# Reading a nanobody interface on a streptococcal thioesterase

The target, a thioesterase domain-containing protein from Streptococcus: MSDNHLHEIRVFENFDMVSFEKGHVIVTTEVVDKSLNYYGFAHGGYIFTLCDQISGLVSISTGFDAVTLQSSINYLKSGKLGDTLLIDGRCVHDGRTTKVVDVTVTNQLKQEVAKATFTMFVTGKRKDD

The starting nanobody, numbered sequentially like the target rather than by an antibody scheme: QVQLQESGGGLVQAGGSLRLSCAASGGKLRFFAMAWFRQAPGKAREFAAGINTLRRTIDYEDSVKGRFTISRDNAKNTMYLQMNSLKPEDTAVYYCAAGWGLFYGILSSESNYKYWGKGTQVTVSS

The nanobody's three binding loops initially cover a site combining greasy target residues (Phe15, Met17, Phe20, Leu57) with polar ones (Gln53, Asp65, Arg126, Asp129). Every structure and verdict here comes from computation, not measurement. Each variant is built on the incumbent, the best design so far, and compared with it.

## Arg56Ser, Leu102Phe, Tyr104Leu

Q: Binder Arg56 forms a salt bridge with target Asp65 and lies against Arg126. Binder Leu102 and Tyr104 hydrogen-bond to target Gln53, with Leu102 also touching Leu57. What verdict would you give these replacements for predicted binding?

A: Unfavourable; predicted binding goes down. No reliable pose emerges, though losing the charge and the tyrosine hydroxyl plausibly contributes.

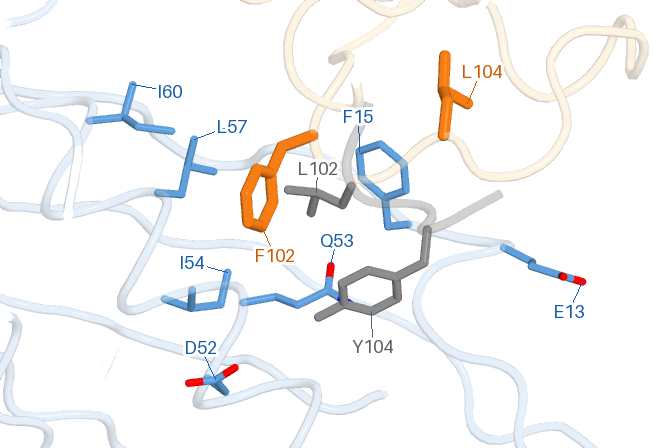
Leu102Phe and Tyr104Leu near target Gln53 and Leu57, with old side chains gray, new ones orange and target residues blue. Dashes in these pictures mark polar contacts in a single prediction; the text follows the consensus of the predictions, so the two can differ.

## Arg56Ile, Phe103Val

Q: Binder Arg56 pairs with target Asp65, while binder Phe103 grazes target Glu13. Does this variant retain less predicted affinity than the incumbent?

A: Yes, far less, and its placement is uncertain. Isoleucine cannot form a salt bridge, which may matter beside this charged patch.

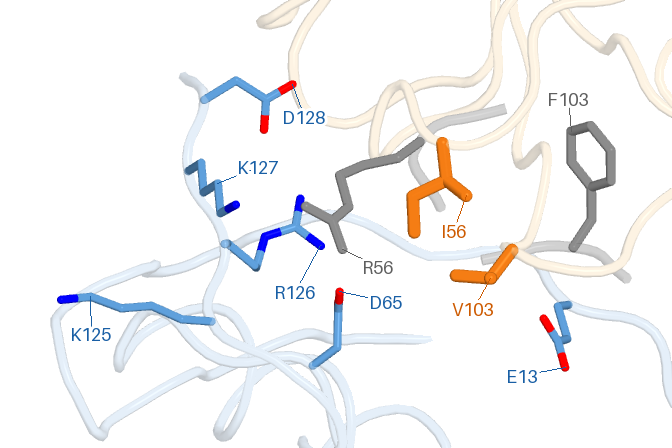
Arg56Ile and Phe103Val, overlaid on the incumbent's pose, with target Glu13, Asp65 and Arg126.

## Phe31Pro, Asn52Ser

Q: Binder Phe31 rests on target Met17 and Phe20; binder Asn52 has no lasting contact. Is this variant predicted to bind more tightly?

A: No; predicted binding is much weaker, with no dependable pose. One possibility is that the aromatic ring leaves this greasy patch with nothing to take its place.

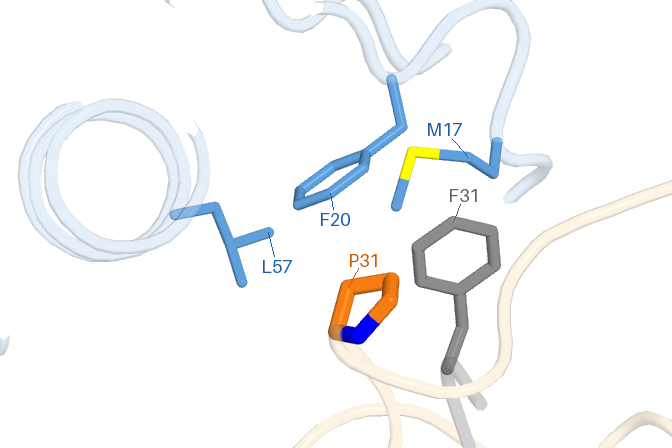
Phe31Pro beside target Met17, Phe20 and Leu57.

## Leu29Tyr, Phe31Pro, Asn52Asp

Q: Of these binder residues, only Phe31 steadily touches the target, at Met17 and Phe20. Is this variant a stronger binder in the model?

A: Yes, much stronger, and it becomes the incumbent. Binder Tyr29 lies across target Met17, Ser19 and Phe20, hydrogen-bonding to Glu21 and the Phe20 backbone. Pro31 and Asp52 make no steady contact.

The pose shifts: binder Phe32 reaches target Phe20, Leu102 bonds through its backbone to target Glu13, and Lys114 meets target Asn14. Binder Arg30, Thr53 and Leu54 each give up an interaction. Since Phe31Pro also appears in the previous variant, its effect seems to depend on its company; here other rings cover the patch it vacates.

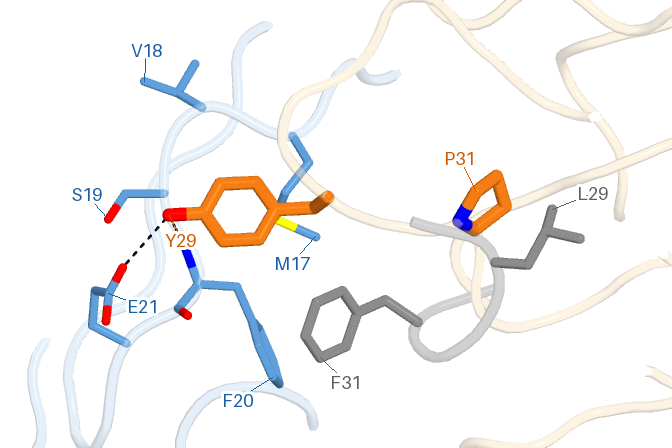
Leu29Tyr and Phe31Pro by target Met17, Ser19, Phe20 and Glu21, with the old binder overlaid on the new pose.

## Arg56Lys, Phe103Ile, Asn112Ser

Q: Binder Arg56 now sits near the like charge of target Arg126. Binder Phe103 leans on target Val11 and Phe12, and binder Asn112 skims Glu13. Do these replacements do anything to predicted binding?

A: Yes, they strengthen it, and all are carried forward. Binder Lys56 bonds to the target's Lys127 backbone and pairs with Asp129. Ile103 nestles against target Val11, Phe15 and Gln53, with a backbone bond to Glu13, which Ser112 still only skims. Binder Gly101 also bonds to Glu13, and Phe32 reaches target Leu57. Better charge pairing and a snugger loop are both plausible causes.

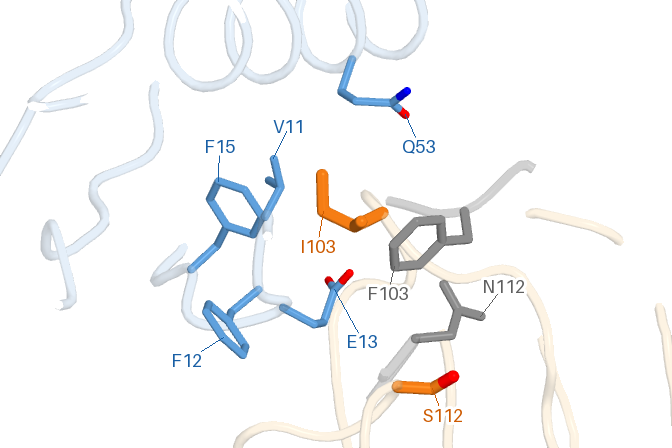
Phe103Ile and Asn112Ser with target Val11, Glu13, Phe15 and Gln53.

## Tyr29Ile, Lys56Gly, Ile103Leu

Q: Binder Tyr29 spans the target from Met17 to Glu21, Lys56 holds target Lys127 and Asp129, and Ile103 sits against target Val11 and Phe15. How would you rate this variant's predicted binding?

A: Very unfavourable; it drops sharply. In a shifted pose, binder Ile29 keeps only target Met17 and Ser19, Gly56 loses steady contact, and Leu103 moves to target Gln53 and Leu57. Binder Trp100 and Gly101 lose hydrogen bonds too, so the damage is probably shared.

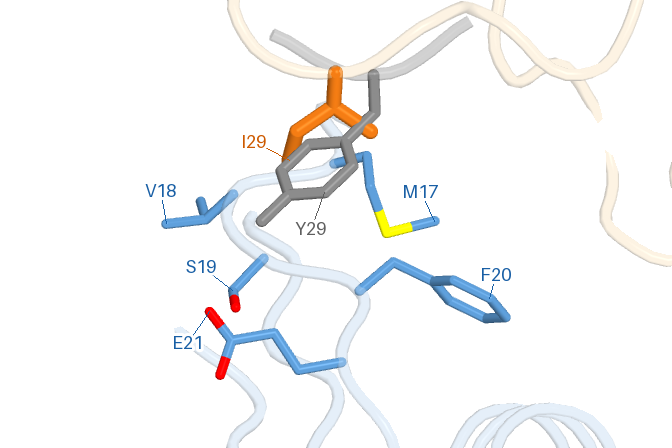
Tyr29Ile along the target stretch from Met17 to Glu21.

## Lys28Arg, Trp100Lys, Ser112Lys

Q: Binder Trp100 covers target Phe15 and Met17 and bonds to the Phe15 backbone. Binder Lys28 and Ser112 only brush target Glu21 and Glu13, respectively. Does this variant keep less modelled affinity?

A: Yes, much less, and the model cannot place it confidently. Trp100Lys is the likeliest cause, putting a charge where a broad ring covers nonpolar surface.

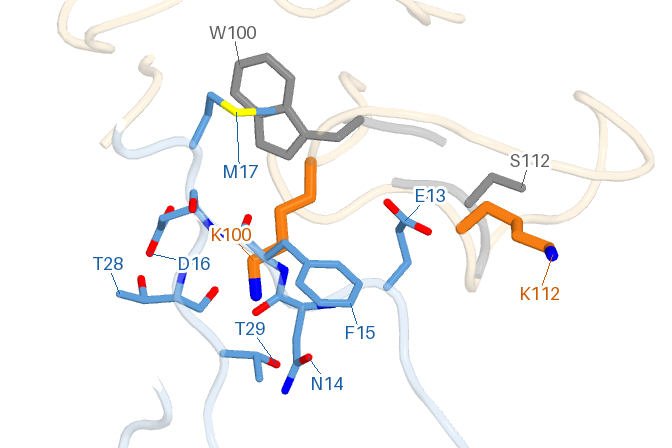
Trp100Lys and Ser112Lys, overlaid on the incumbent's pose, near target Glu13, Phe15 and Met17.

## Lys56Asp, Leu102Ile, Tyr115Gln

Q: Binder Lys56 pairs with target Asp129. Leu102 contacts target Glu13, Phe15 and Leu57, while Tyr115 bonds to target Asp16 and the Phe15 backbone. Should we expect tighter binding?

A: No; predicted binding is far weaker, and the pose is unresolved. Binder Asp56 would be expected to repel target Asp129, although the other replacements also alter contacting residues.

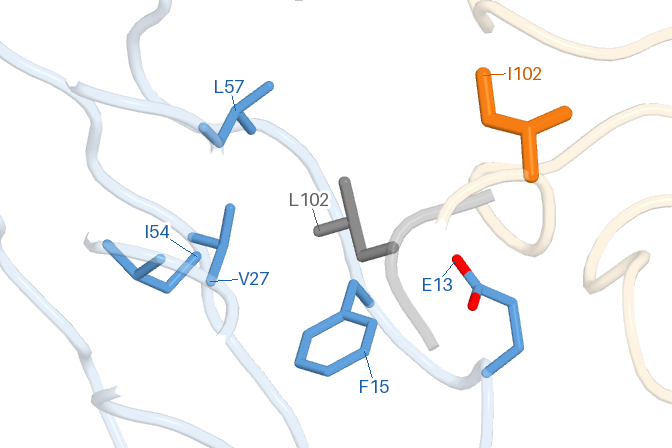
Leu102Ile, overlaid on the incumbent's pose, among target Glu13, Phe15 and Leu57.

## Phe32Gly, Tyr104Arg, Ser112Glu

Q: Binder Phe32 presses on target Met17, Phe20 and Leu57. Binder Tyr104 bonds to target Glu13 and the Val11 backbone, and Ser112 grazes Glu13. Is this a stronger predicted binder?

A: No, far weaker, with no trustworthy pose. Glycine probably leaves a gap over the hydrophobic patch, and binder Glu112 could bring a like charge near target Glu13.

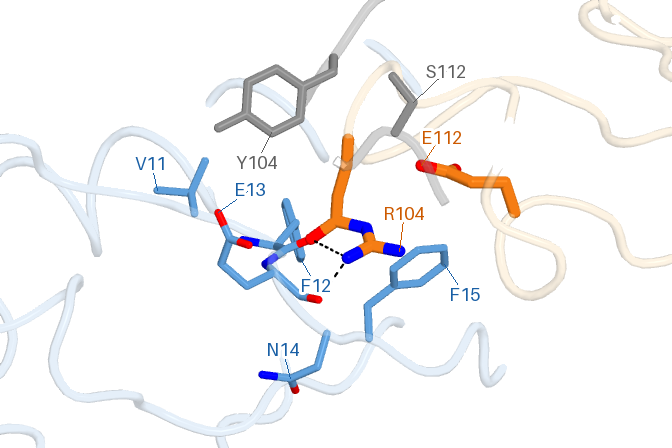
Tyr104Arg and Ser112Glu beside the target segment from Val11 to Phe15.

## Phe32Leu, Gly101Glu, Leu102Gly

Q: Binder Phe32 and Leu102 share target Leu57 and also cover Phe20 and Phe15, respectively. The backbones of binder Gly101 and Leu102 bond to target Glu13. Does computed binding change?

A: Yes, it weakens greatly, and no pose is convincing. Shrinking both greasy side chains likely costs packing, while binder Glu101 may crowd or repel target Glu13.

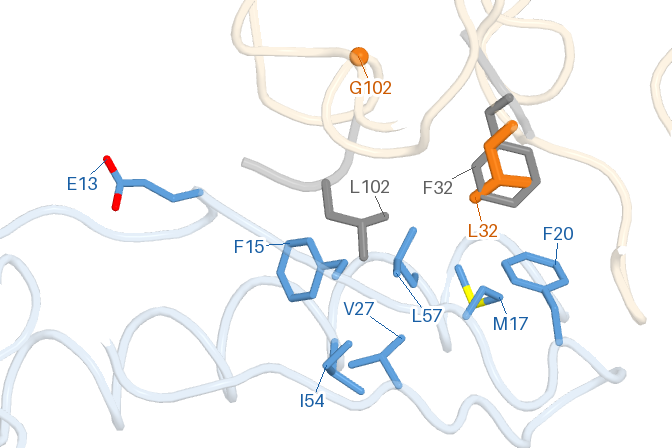
Phe32Leu and Leu102Gly with target Phe15, Met17, Phe20 and Leu57.

## Tyr29Ile, Leu54Asp, Ser112Thr

Q: Binder Tyr29 bonds to target Phe20 and Glu21. Binder Leu54 lies on target Leu57 and Ile60, with a backbone bond to Arg126, and Ser112 brushes target Glu13. What verdict do you expect from the model?

A: Strongly unfavourable; predicted binding falls and the pose is in doubt. Isoleucine lacks tyrosine's ring and hydroxyl, and aspartate probably suits a leucine and isoleucine surface poorly.

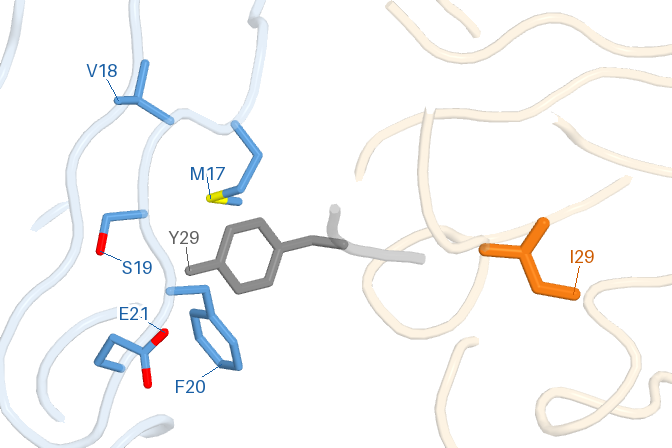
Tyr29Ile, overlaid on the incumbent's pose, near target Met17, Phe20 and Glu21.

## Tyr29Arg, Trp100Phe, Leu102Phe

Q: Binder Tyr29 and Trp100 share target Met17, and binder Trp100 and Leu102 share target Phe15. Is less affinity predicted for this variant?

A: Yes, far less, with no settled placement. Simply supplying rings may not suffice: phenylalanine lacks tryptophan's hydrogen-bond donor and is bulkier than leucine. Arginine, meanwhile, puts a charge beside greasy surface.

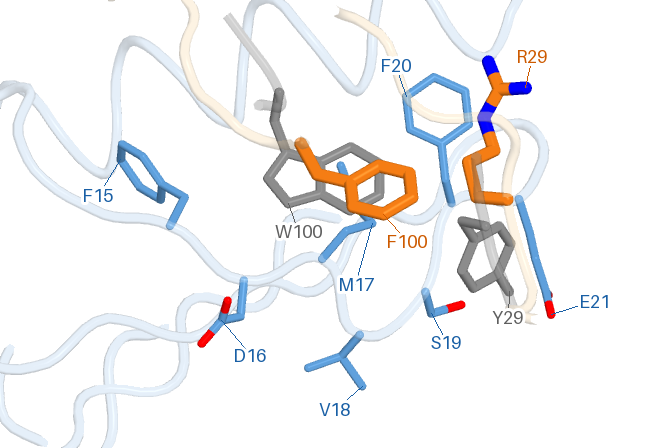
Tyr29Arg and Trp100Phe along the target stretch from Phe15 to Glu21.

## Phe32Glu, Lys56Asn

Q: Binder Phe32 covers target Met17, Phe20 and Leu57, and binder Lys56 reaches target Lys127 and Asp129. Does this variant bind more tightly in the prediction?

A: No; modelled binding is much weaker, and the arrangement is uncertain. Burying glutamate against nonpolar residues is probably costly, and the shorter, neutral asparagine cannot form lysine's salt bridge.

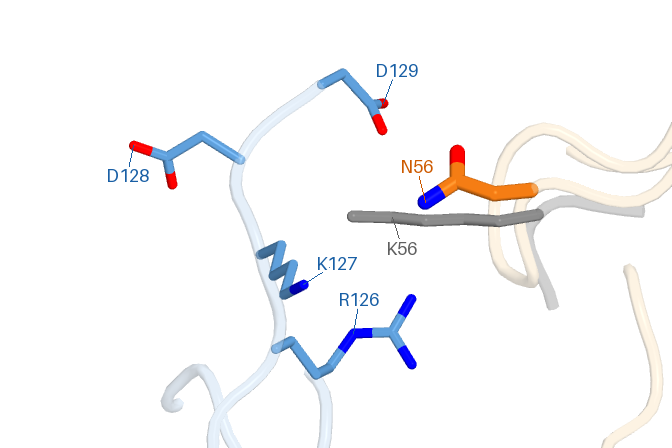
Lys56Asn, overlaid on the incumbent's pose, by target Arg126, Lys127, Asp128 and Asp129.

## Tyr29Phe, Tyr104Trp, Tyr113Trp

Q: Binder Tyr29 bonds to target Phe20 and Glu21, Tyr104 bonds to target Val11 and Glu13, and Tyr113 just reaches Glu13. Is this variant expected to be a stronger binder?

A: No, it is predicted to be far weaker. Binder Phe29 still lies along target Met17 through Phe20, but without the hydrogen bonds. Neither new tryptophan makes steady contact, and binder residues 101 to 103 lose their backbone bonds to target Glu13. The missing hydroxyl and the disturbed loop may both contribute.

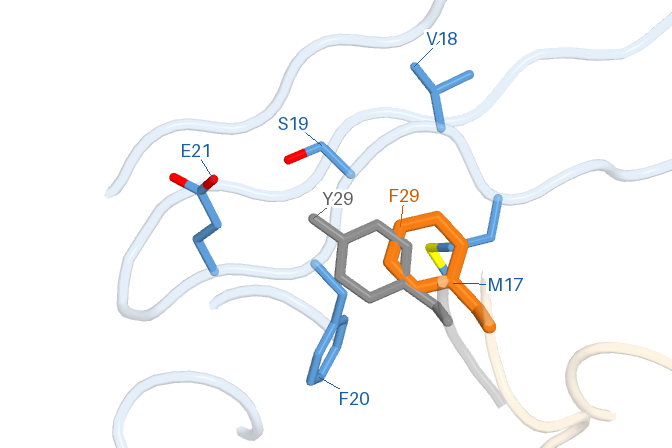
Tyr29Phe against target Met17, Val18, Ser19, Phe20 and Glu21.

## Tyr29Leu, Lys56Arg, Ile103Phe

Q: These replacements restore starting residues. Binder Tyr29 spans target Met17 to Glu21, Lys56 holds target Lys127 and Asp129, and Ile103 touches target Val11, Glu13, Phe15 and Gln53. Is there any effect on predicted binding?

A: Yes, a large weakening, and the pose shifts. Binder Leu29 keeps only target Met17 and Ser19, and Phe103 moves to target Gln53 and Leu57. Binder Arg56 preserves lysine's bonds, albeit near the like charge of target Arg126, which points more toward the other two replacements.

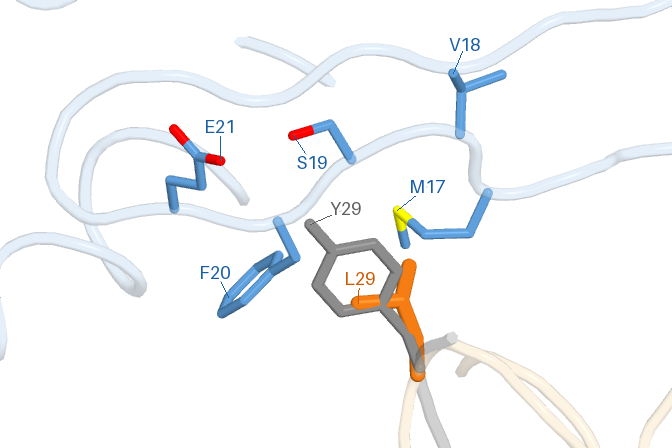
Tyr29Leu beside target Met17, Ser19, Phe20 and Glu21.

## Arg30Glu, Ala33Ile

Q: Neither binder Arg30 nor Ala33 steadily touches the target in the incumbent. How would you judge these replacements for predicted binding?

A: Favourable; predicted binding goes up, and this variant becomes the incumbent. Neither new residue makes steady contact either, so the contacts do not explain the gain. An indirect effect on the shape of the first binding loop is possible.

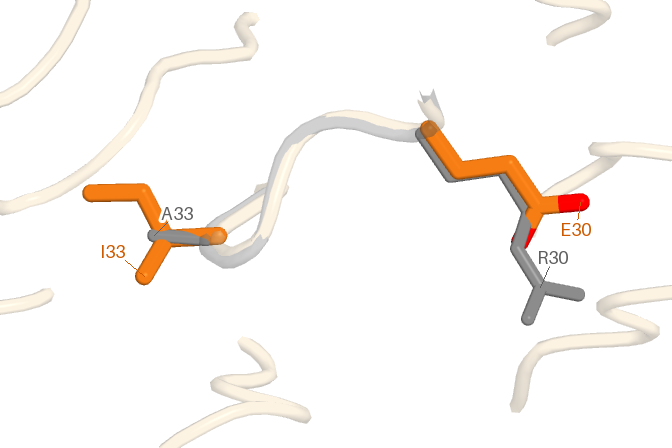
Arg30Glu and Ala33Ile, with no target residue close enough to be drawn.

## Trp100Tyr, Ile103Leu

Q: Binder Trp100 covers target Phe15 and Met17 and bonds to the Phe15 backbone. Binder Ile103 sits against target Val11, Phe15 and Gln53, with a backbone bond to Glu13. Does this variant retain less computed affinity?

A: Yes, much less. Binder Tyr100 touches target Asp16 and Met17 but lets go of Phe15. Leu103 trades its predecessor's contacts for target Gly56, and binder Tyr104 loses its backbone bond to Glu13. Even these conservative replacements seem to unseat the loop, suggesting that exact shape matters.

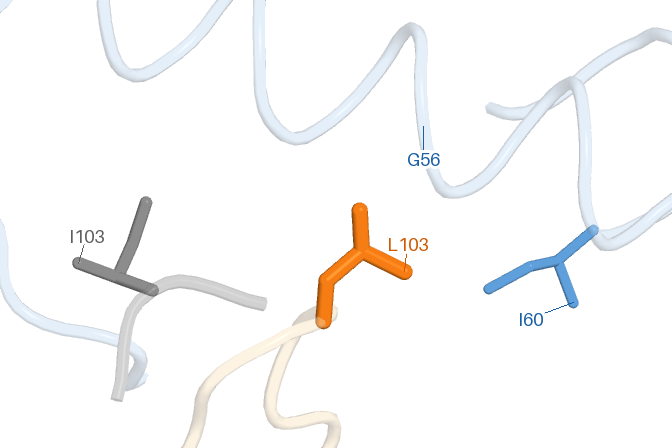
Ile103Leu near target Gly56 and Ile60, with the old binder overlaid on the new pose.

## The resulting design

The best design overall carries Leu29Tyr, Arg30Glu, Phe31Pro, Ala33Ile, Asn52Asp, Arg56Lys, Phe103Ile and Asn112Ser. Its modelled interface is confident, and it is predicted to bind far better than the start.

Its sequence: QVQLQESGGGLVQAGGSLRLSCAASGGKYEPFIMAWFRQAPGKAREFAAGIDTLRKTIDYEDSVKGRFTISRDNAKNTMYLQMNSLKPEDTAVYYCAAGWGLIYGILSSESSYKYWGKGTQVTVSS

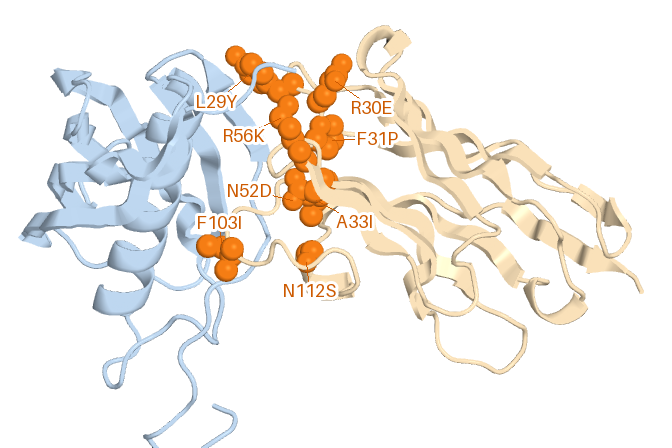
The whole final complex, with the target pale blue, the binder pale orange and side chains that differ from the start as orange spheres.

## What this target wants

Because replacements come in groups, preferences at single positions remain inferences. The predictions favour covering the target's greasy surface with binder Tyr29 and Phe32 over Met17 and Phe20, Trp100 and Leu102 over Phe15, Ile103 by Val11, and Leu54 on Leu57 and Ile60.

They also favour hydrogen bonds around that core. Binder Tyr29 engages target Phe20 and Glu21, while the backbone of binder residues 101 to 104 holds target Glu13. Binder Trp100 and Tyr115 bond to the Phe15 backbone, and Lys114 and Tyr115 engage target Asp16. Binder position 56 appears to suit a long, positive side chain, with lysine reaching the target's Lys127 backbone, though its salt bridge to Asp129 is absent from the final model.

The predictions argue against charges or gaps on the hydrophobic patches, acidic residues facing the target's acids, and giving up tyrosine at binder position 29. Even similar side chains at binder positions 100 to 104 warrant caution, since the modelled fit of this loop is easily disturbed.